Student: The target is a bacterial cache domain-containing protein, possibly just one domain of it: MNKAADLINRKGKEAFQEFRVKGSEWFHGTTYLFVYDMNSKVLLNPAFPAREGTMVTGQKDANGKLFHDALIETAADKGSGWVDYMFPKPGQSTPSHKWTYVKSVKIDGEAGLVGSGFYPD

The starting binder is a nanobody, numbered sequentially along its chain: QVQLVESGGGLVQAEGSLRLSCLVSGDIFSRALLGWYRQAPGKQREFVARITPNGVPSYADSVRGRFTISKDNSKKTLYLQMGSLQPEDTAVYYCRLYYLESYWGQGTQVTVSS

This is the structural model for those sequences.
Amino acid sequence: MNKAADLINRKGKEAFQEFRVKGSEWFHGTTYLFVYDMNSKVLLNPAFPAREGTMVTGQKDANGKLFHDALIETAADKGSGWVDYMFPKPGQSTPSHKWTYVKSVKIDGEAGLVGSGFYPD
Amino acid sequence: QVQLVESGGGLVQAEGSLRLSCLVSGDIFSRALLGWYRQAPGKQREFVARITPNGVPSYADSVRGRFTISKDNSKKTLYLQMGSLQPEDTAVYYCRLYYLESYWGQGTQVTVSS
């Protein structure tokens, strides 16, 4: 996570090209990075590209958790931390339990967050 | 340098209303995530309301429908309109600005008597 955040802080959105490369350290199996701005706009999600450009404020997971708000609050309040929620694995539509580590970043001069997680099951 | 100053707190009867203001110095107001938090004696600080840079509000379940967060970018002022106040709303209310890091006000006391 620290390596990805450092790349974003240095290169802004230009870092996203590396993160989209399937088979790389950034995007393989169920591992991928995502990036939001502080308006809850999805700036990067290579596992679910149709989500890019959408606003996700107020969306709930399968258990009713406002998980996007929890990710933003964790980044804003603590700078980084873990959040769990229900979210589909790449290529699936059925939600699975996910643990995401989120870290605050600067993206071309604007505040945002970068996250990556794993599915324990 | 960013400074936040809350005002508008006070003593109010149950079912009453108050409007809090938070005046922010500095140039980043319109680009920041802004919010209100509160802390009752002996409790941890809790989220009340948040507004995104483009004006989309979010609320804690305990205040939804009673409180309204808003902002005026030209005045660099964040507001919290509090209605239908109850004794459990008694707390020190803090405004928060987040832009790469968080800035907090010193707080304003709200006391709701039954």

What is the site like?

Tutor: It spans a helix and neighbouring strands and loops, mixing acidic and hydrophobic side chains. The starting nanobody has no reliable placement there. All structures and outcomes here are computed, not measured.

Student: If Val56Tyr in CDR2 and Arg96Tyr in CDR3 are the only differences from this baseline, does binding stay the same?

Tutor: No, it is predicted to decrease. Two aromatic rings arrive and a positive charge goes, but neither design docks convincingly, so contacts cannot explain why.

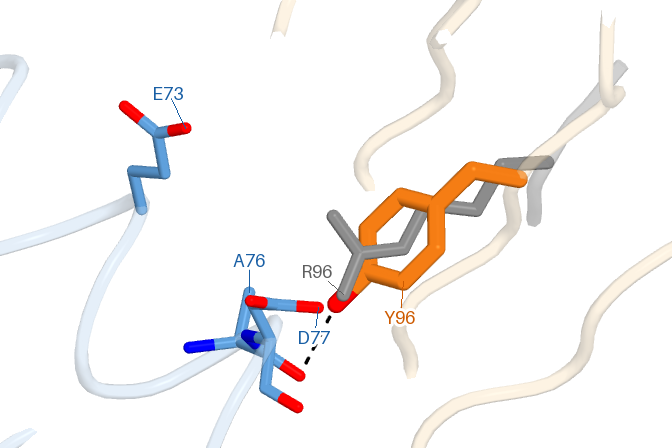
Arg96Tyr near target Glu73, Ala76 and Asp77, with the old side chain gray, the new one orange and target residues blue. Here and below, any dashes link polar atoms that lie close in one sampled model; the text follows the consensus of the predictions, so the two can differ.

Student: Does Tyr99Phe in CDR3 weaken or strengthen the grip?

Tutor: Neither, the predicted grip is essentially unchanged. Removing the hydroxyl leaves the placement uncertain, and the baseline stays.

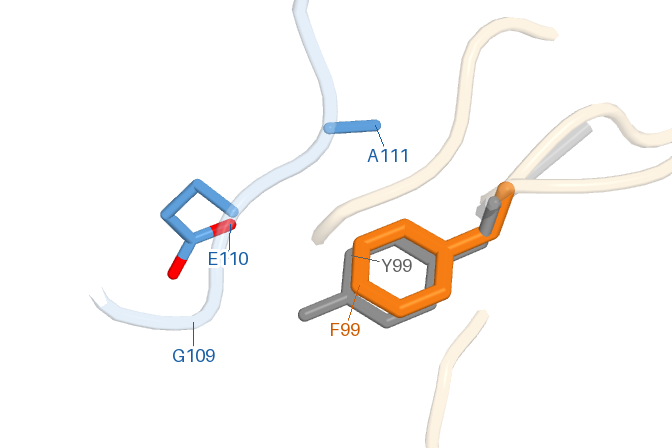
Tyr99Phe near target Gly109, Glu110 and Ala111.

Student: Is Ser58Pro in CDR2 with Ser102Glu in CDR3 a downgrade?

Tutor: Yes, a predicted downgrade. Proline restricts the backbone and glutamate adds negative charge, but without a dependable structure or separate swaps, the cause stays open.

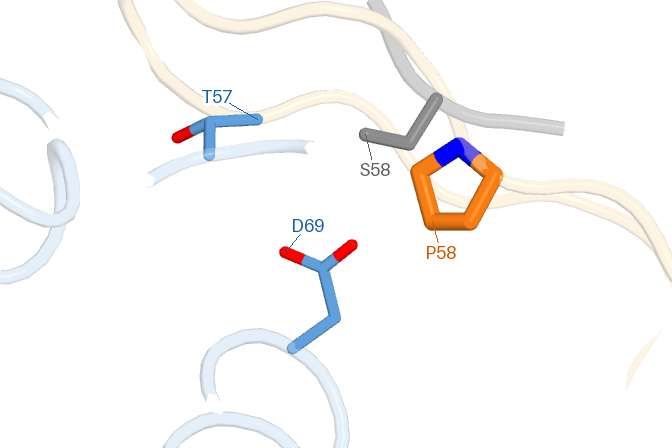
Ser58Pro near target Thr57 and Asp69.

Student: Rate Ser58Met as positive, negative or null for affinity.

Tutor: Null, most likely, by prediction. The longer, greasier side chain does not settle the docking, so serine stays.

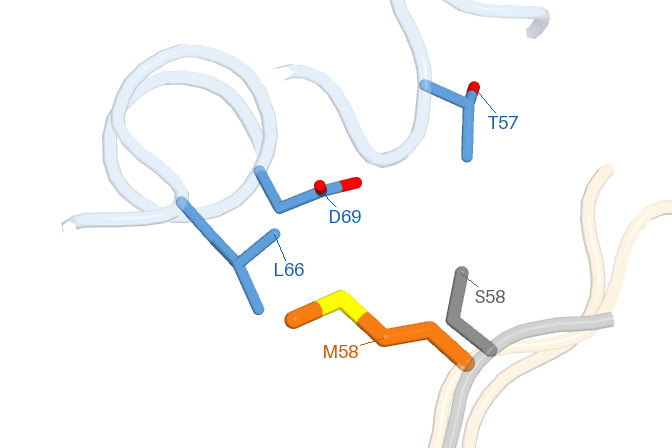
Ser58Met near target Thr57, Leu66 and Asp69.

Student: With Arg50Tyr in CDR2 and Arg96Met, does binding hold steady?

Tutor: No, computed binding falls. Losing two positive charges may suit an acidic site poorly, though neither placement is trustworthy.

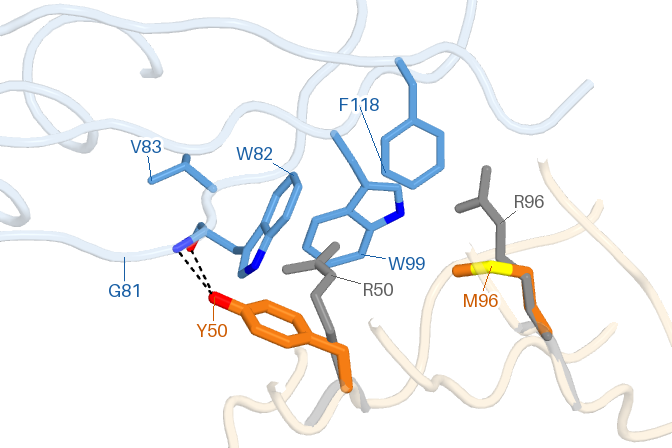
Arg96Met and Arg50Tyr, with the old binder laid onto the new pose, near target Trp82, Trp99 and Phe118.

Student: What does Tyr99Trp do to the grip?

Tutor: It greatly strengthens the predicted grip and becomes the baseline. The nanobody now has a definite placement, with Trp99 against target Glu110 and Ala111. Since phenylalanine makes little difference there, the broader indole surface probably matters more than losing the hydroxyl.

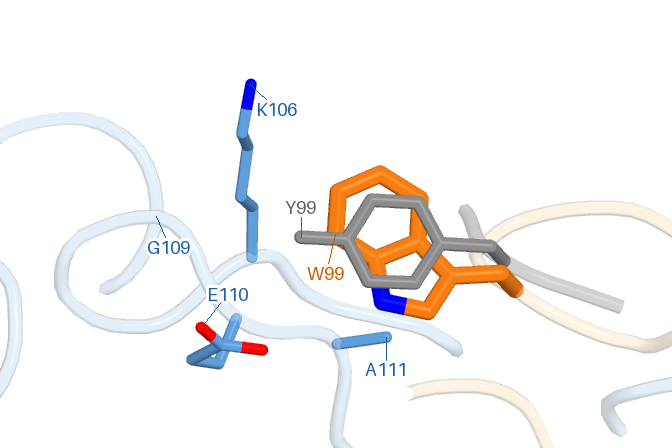
Tyr99Trp near target Lys106, Glu110 and Ala111.

Student: Should Ser58Thr count as a step down?

Tutor: No, it is a modelled upgrade, and it is kept. Both residues only graze target Thr57 and Asp69, and binder Arg96 loses its salt bridge to target Asp77. Those contacts do not explain the gain.

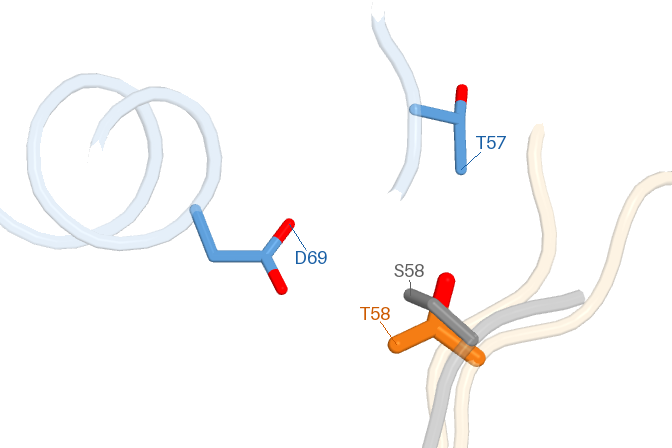
Ser58Thr near target Thr57 and Asp69.

Student: How does Tyr98Phe in CDR3 rate for affinity?

Tutor: Strongly negative in the prediction. Both rings lie against target Met38, Ala75 and Ala76, but phenylalanine loses the hydrogen bond to target Ser104 and the contact with target Leu113. The hydroxyl may help seat the ring in this baseline. Binder Arg96 regains its bridge to target Asp77, which does not compensate.

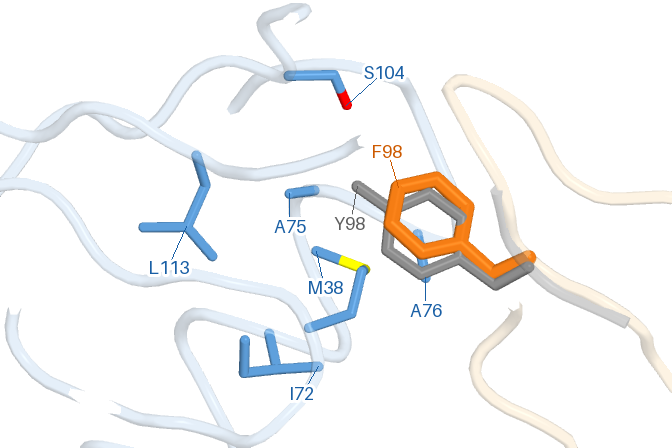
Tyr98Phe near target Met38, Ala75, Ala76, Ser104 and Leu113.

Student: If Leu33Ile in CDR1 is the only difference, is binding unchanged?

Tutor: No, it is expected to increase, and the swap is kept. Leucine only brushes target Met38 and Ile72, whereas isoleucine nestles against them, perhaps because branching nearer the backbone fits this hydrophobic patch. Binder Arg50 also gains contact with target Ile72, and binder Arg96 with target Ala76.

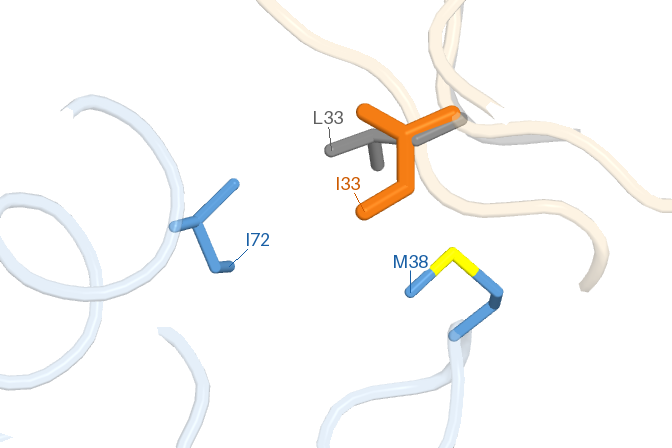
Leu33Ile near target Met38 and Ile72.

Student: Does Tyr98Trp loosen or tighten the grip?

Tutor: It loosens the modelled grip considerably. Tryptophan keeps target Met38, Ala75 and Ala76 and reaches Ile72, but loses the hydrogen bond to Ser104. Binder Ile33 and Arg50 lose their packing against target Ile72, as does binder Leu100 against target Val105. The larger ring seems to crowd its neighbours.

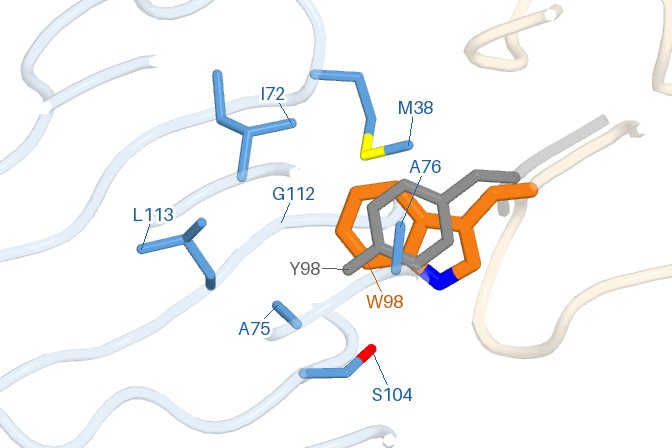
Tyr98Trp near target Met38, Ile72, Ala76 and Ser104.

Student: Is Ser102Arg a downgrade from the baseline?

Tutor: Yes, a large predicted one. Serine hydrogen-bonds to the backbone of target Ala76, while with arginine the whole placement becomes uncertain. A small polar residue probably fits best, which is consistent with the earlier round containing glutamate.

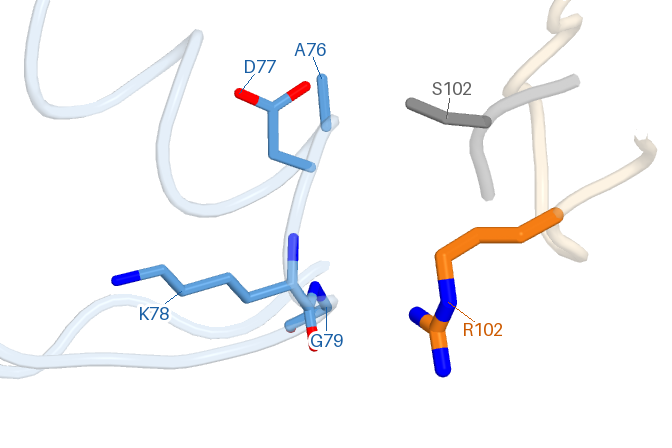
Ser102Arg near target Ala76, Asp77 and Lys78.

Student: Rate Thr52Gln in CDR2 together with Tyr98Phe.

Tutor: Positive for predicted affinity, and both enter the baseline. Threonine only skims target Met38, Asn39 and Thr57. Glutamine rests against the latter two and hydrogen-bonds to target Ser40, Thr57 and the Asn39 backbone. Binder Phe98 gives up the bond to target Ser104 but this time gains target Leu113, while binder Arg50 adds packing against target Glu73.

Glutamine is a tempting explanation, given how Tyr98Phe fares alone. But binder Ile33 has arrived since that round, so neither swap's share is isolated.

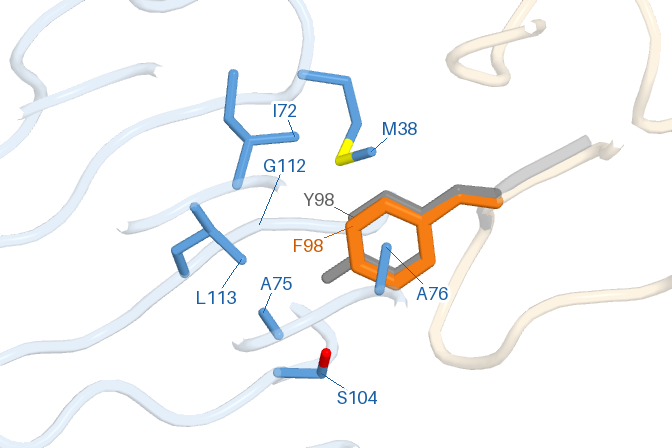
Tyr98Phe near target Met38, Ala75, Ser104 and Leu113.

Student: With Gln52Asn alone, does binding remain the same?

Tutor: No, computed binding drops sharply. Asparagine still touches target Asn39 but loses glutamine's hydrogen bonds, suggesting that an amide one carbon shorter cannot reach. Binder Arg31 also loses its bond to the backbone of target Gly109. New interactions from binder Asn54 to target Asn39, and from binder Arg96 to target Ala76 and Asp77, do not make up for it.

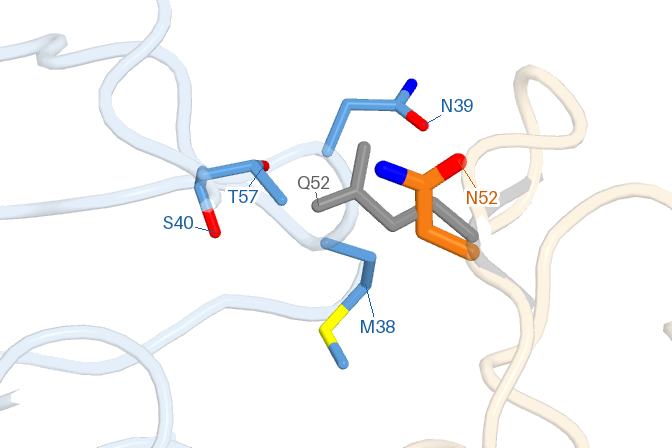
Gln52Asn near target Asn39, Ser40 and Thr57.

Student: Does Pro53Arg in CDR2 weaken or strengthen the hold?

Tutor: It greatly weakens the predicted hold. Proline sits against target Met38 and Asn39, and with arginine no dependable docking remains. The compact, rigid ring may both fit that surface and shape the loop.

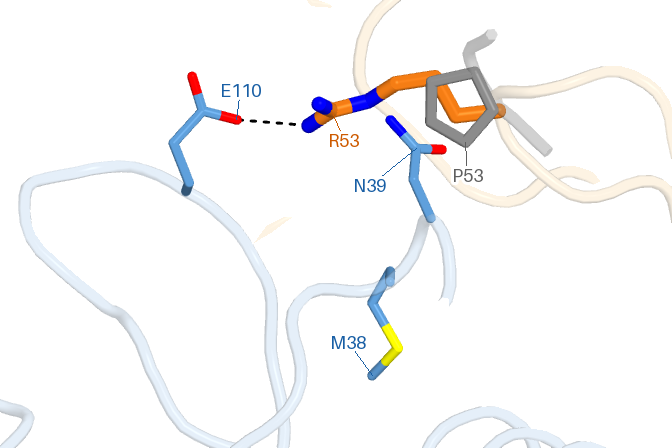
Pro53Arg near target Met38, Asn39 and Glu110.

Student: Is Arg31Gln in CDR1 with Phe98Thr a step down?

Tutor: Yes, a steep one in the prediction, leaving the placement unresolved. Binder Arg31 normally forms a salt bridge with target Glu110 and bonds to the backbone of target Gly109, while Phe98 covers target Met38, Ala75, Ala76 and Leu113. Losing the charge, the ring or both could be responsible.

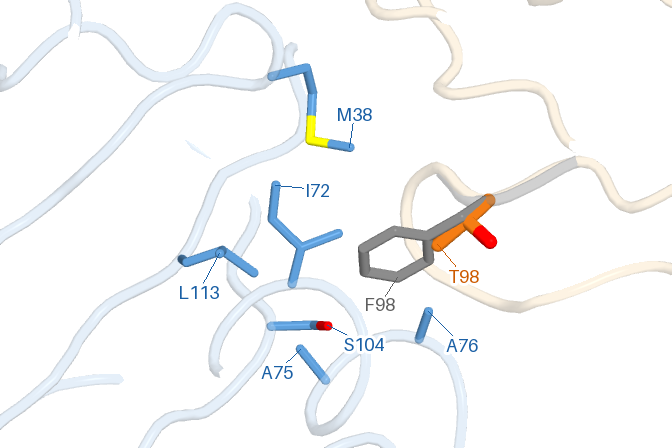
Phe98Thr, with the variant laid onto the earlier design's pose, near target Met38, Ala75, Ala76 and Leu113.

Student: How do Arg31Ile and Arg50Leu rate together?

Tutor: Strongly negative for expected affinity, with no convincing placement. In the baseline, Arg31 pairs with target Glu110, and Arg50 with target Asp69 and Glu73. Hydrophobic replacements cannot make those salt bridges, a plausible cause, though neither swap is tested alone.

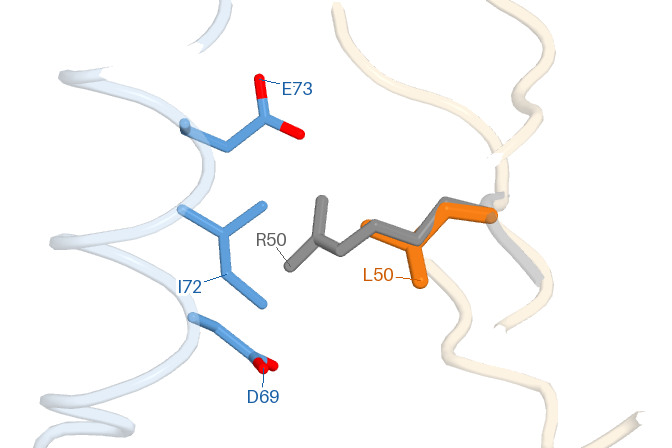
Arg50Leu, with the variant laid onto the earlier design's pose, near target Asp69, Ile72 and Glu73.

Student: Which design comes out best overall?

Tutor: The one carrying Leu33Ile, Thr52Gln, Ser58Thr, Tyr98Phe and Tyr99Trp. It has a confidently modelled interface and is predicted to bind far better than the start: QVQLVESGGGLVQAEGSLRLSCLVSGDIFSRAILGWYRQAPGKQREFVARIQPNGVPTYADSVRGRFTISKDNSKKTLYLQMGSLQPEDTAVYYCRLFWLESYWGQGTQVTVSS

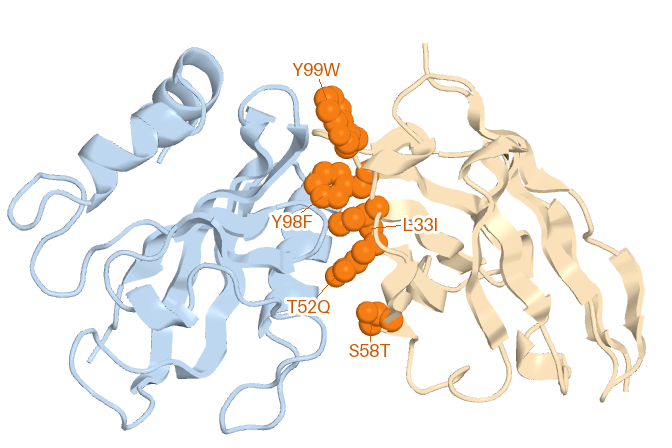
The final complex, with the target pale blue, the binder pale orange and side chains that differ from the start as orange spheres.

Student: So what does this target want from a binder?

Tutor: The predictions favor a closely fitted hydrophobic centre, with binder Ile33, Pro53 and Phe98 around target Met38, and binder Trp99 against target Glu110 and Ala111. Position 98 suits a single aromatic ring, with phenylalanine supported only alongside binder Ile33 and Gln52.

Around that centre, they favor positive charge facing the target's acids: binder Arg31 at Glu110, Arg50 at Asp69 and Glu73, and Arg96 at Glu73, though these arginines are only ever replaced in paired swaps. They also favor glutamine's reach at binder position 52, a small hydrogen-bonding residue at 102 and, for unclear reasons, threonine at 58.

They disfavor tryptophan at 98, arginine at 53 or 102, a shorter amide at 52, and stripping away the interface's positive charges.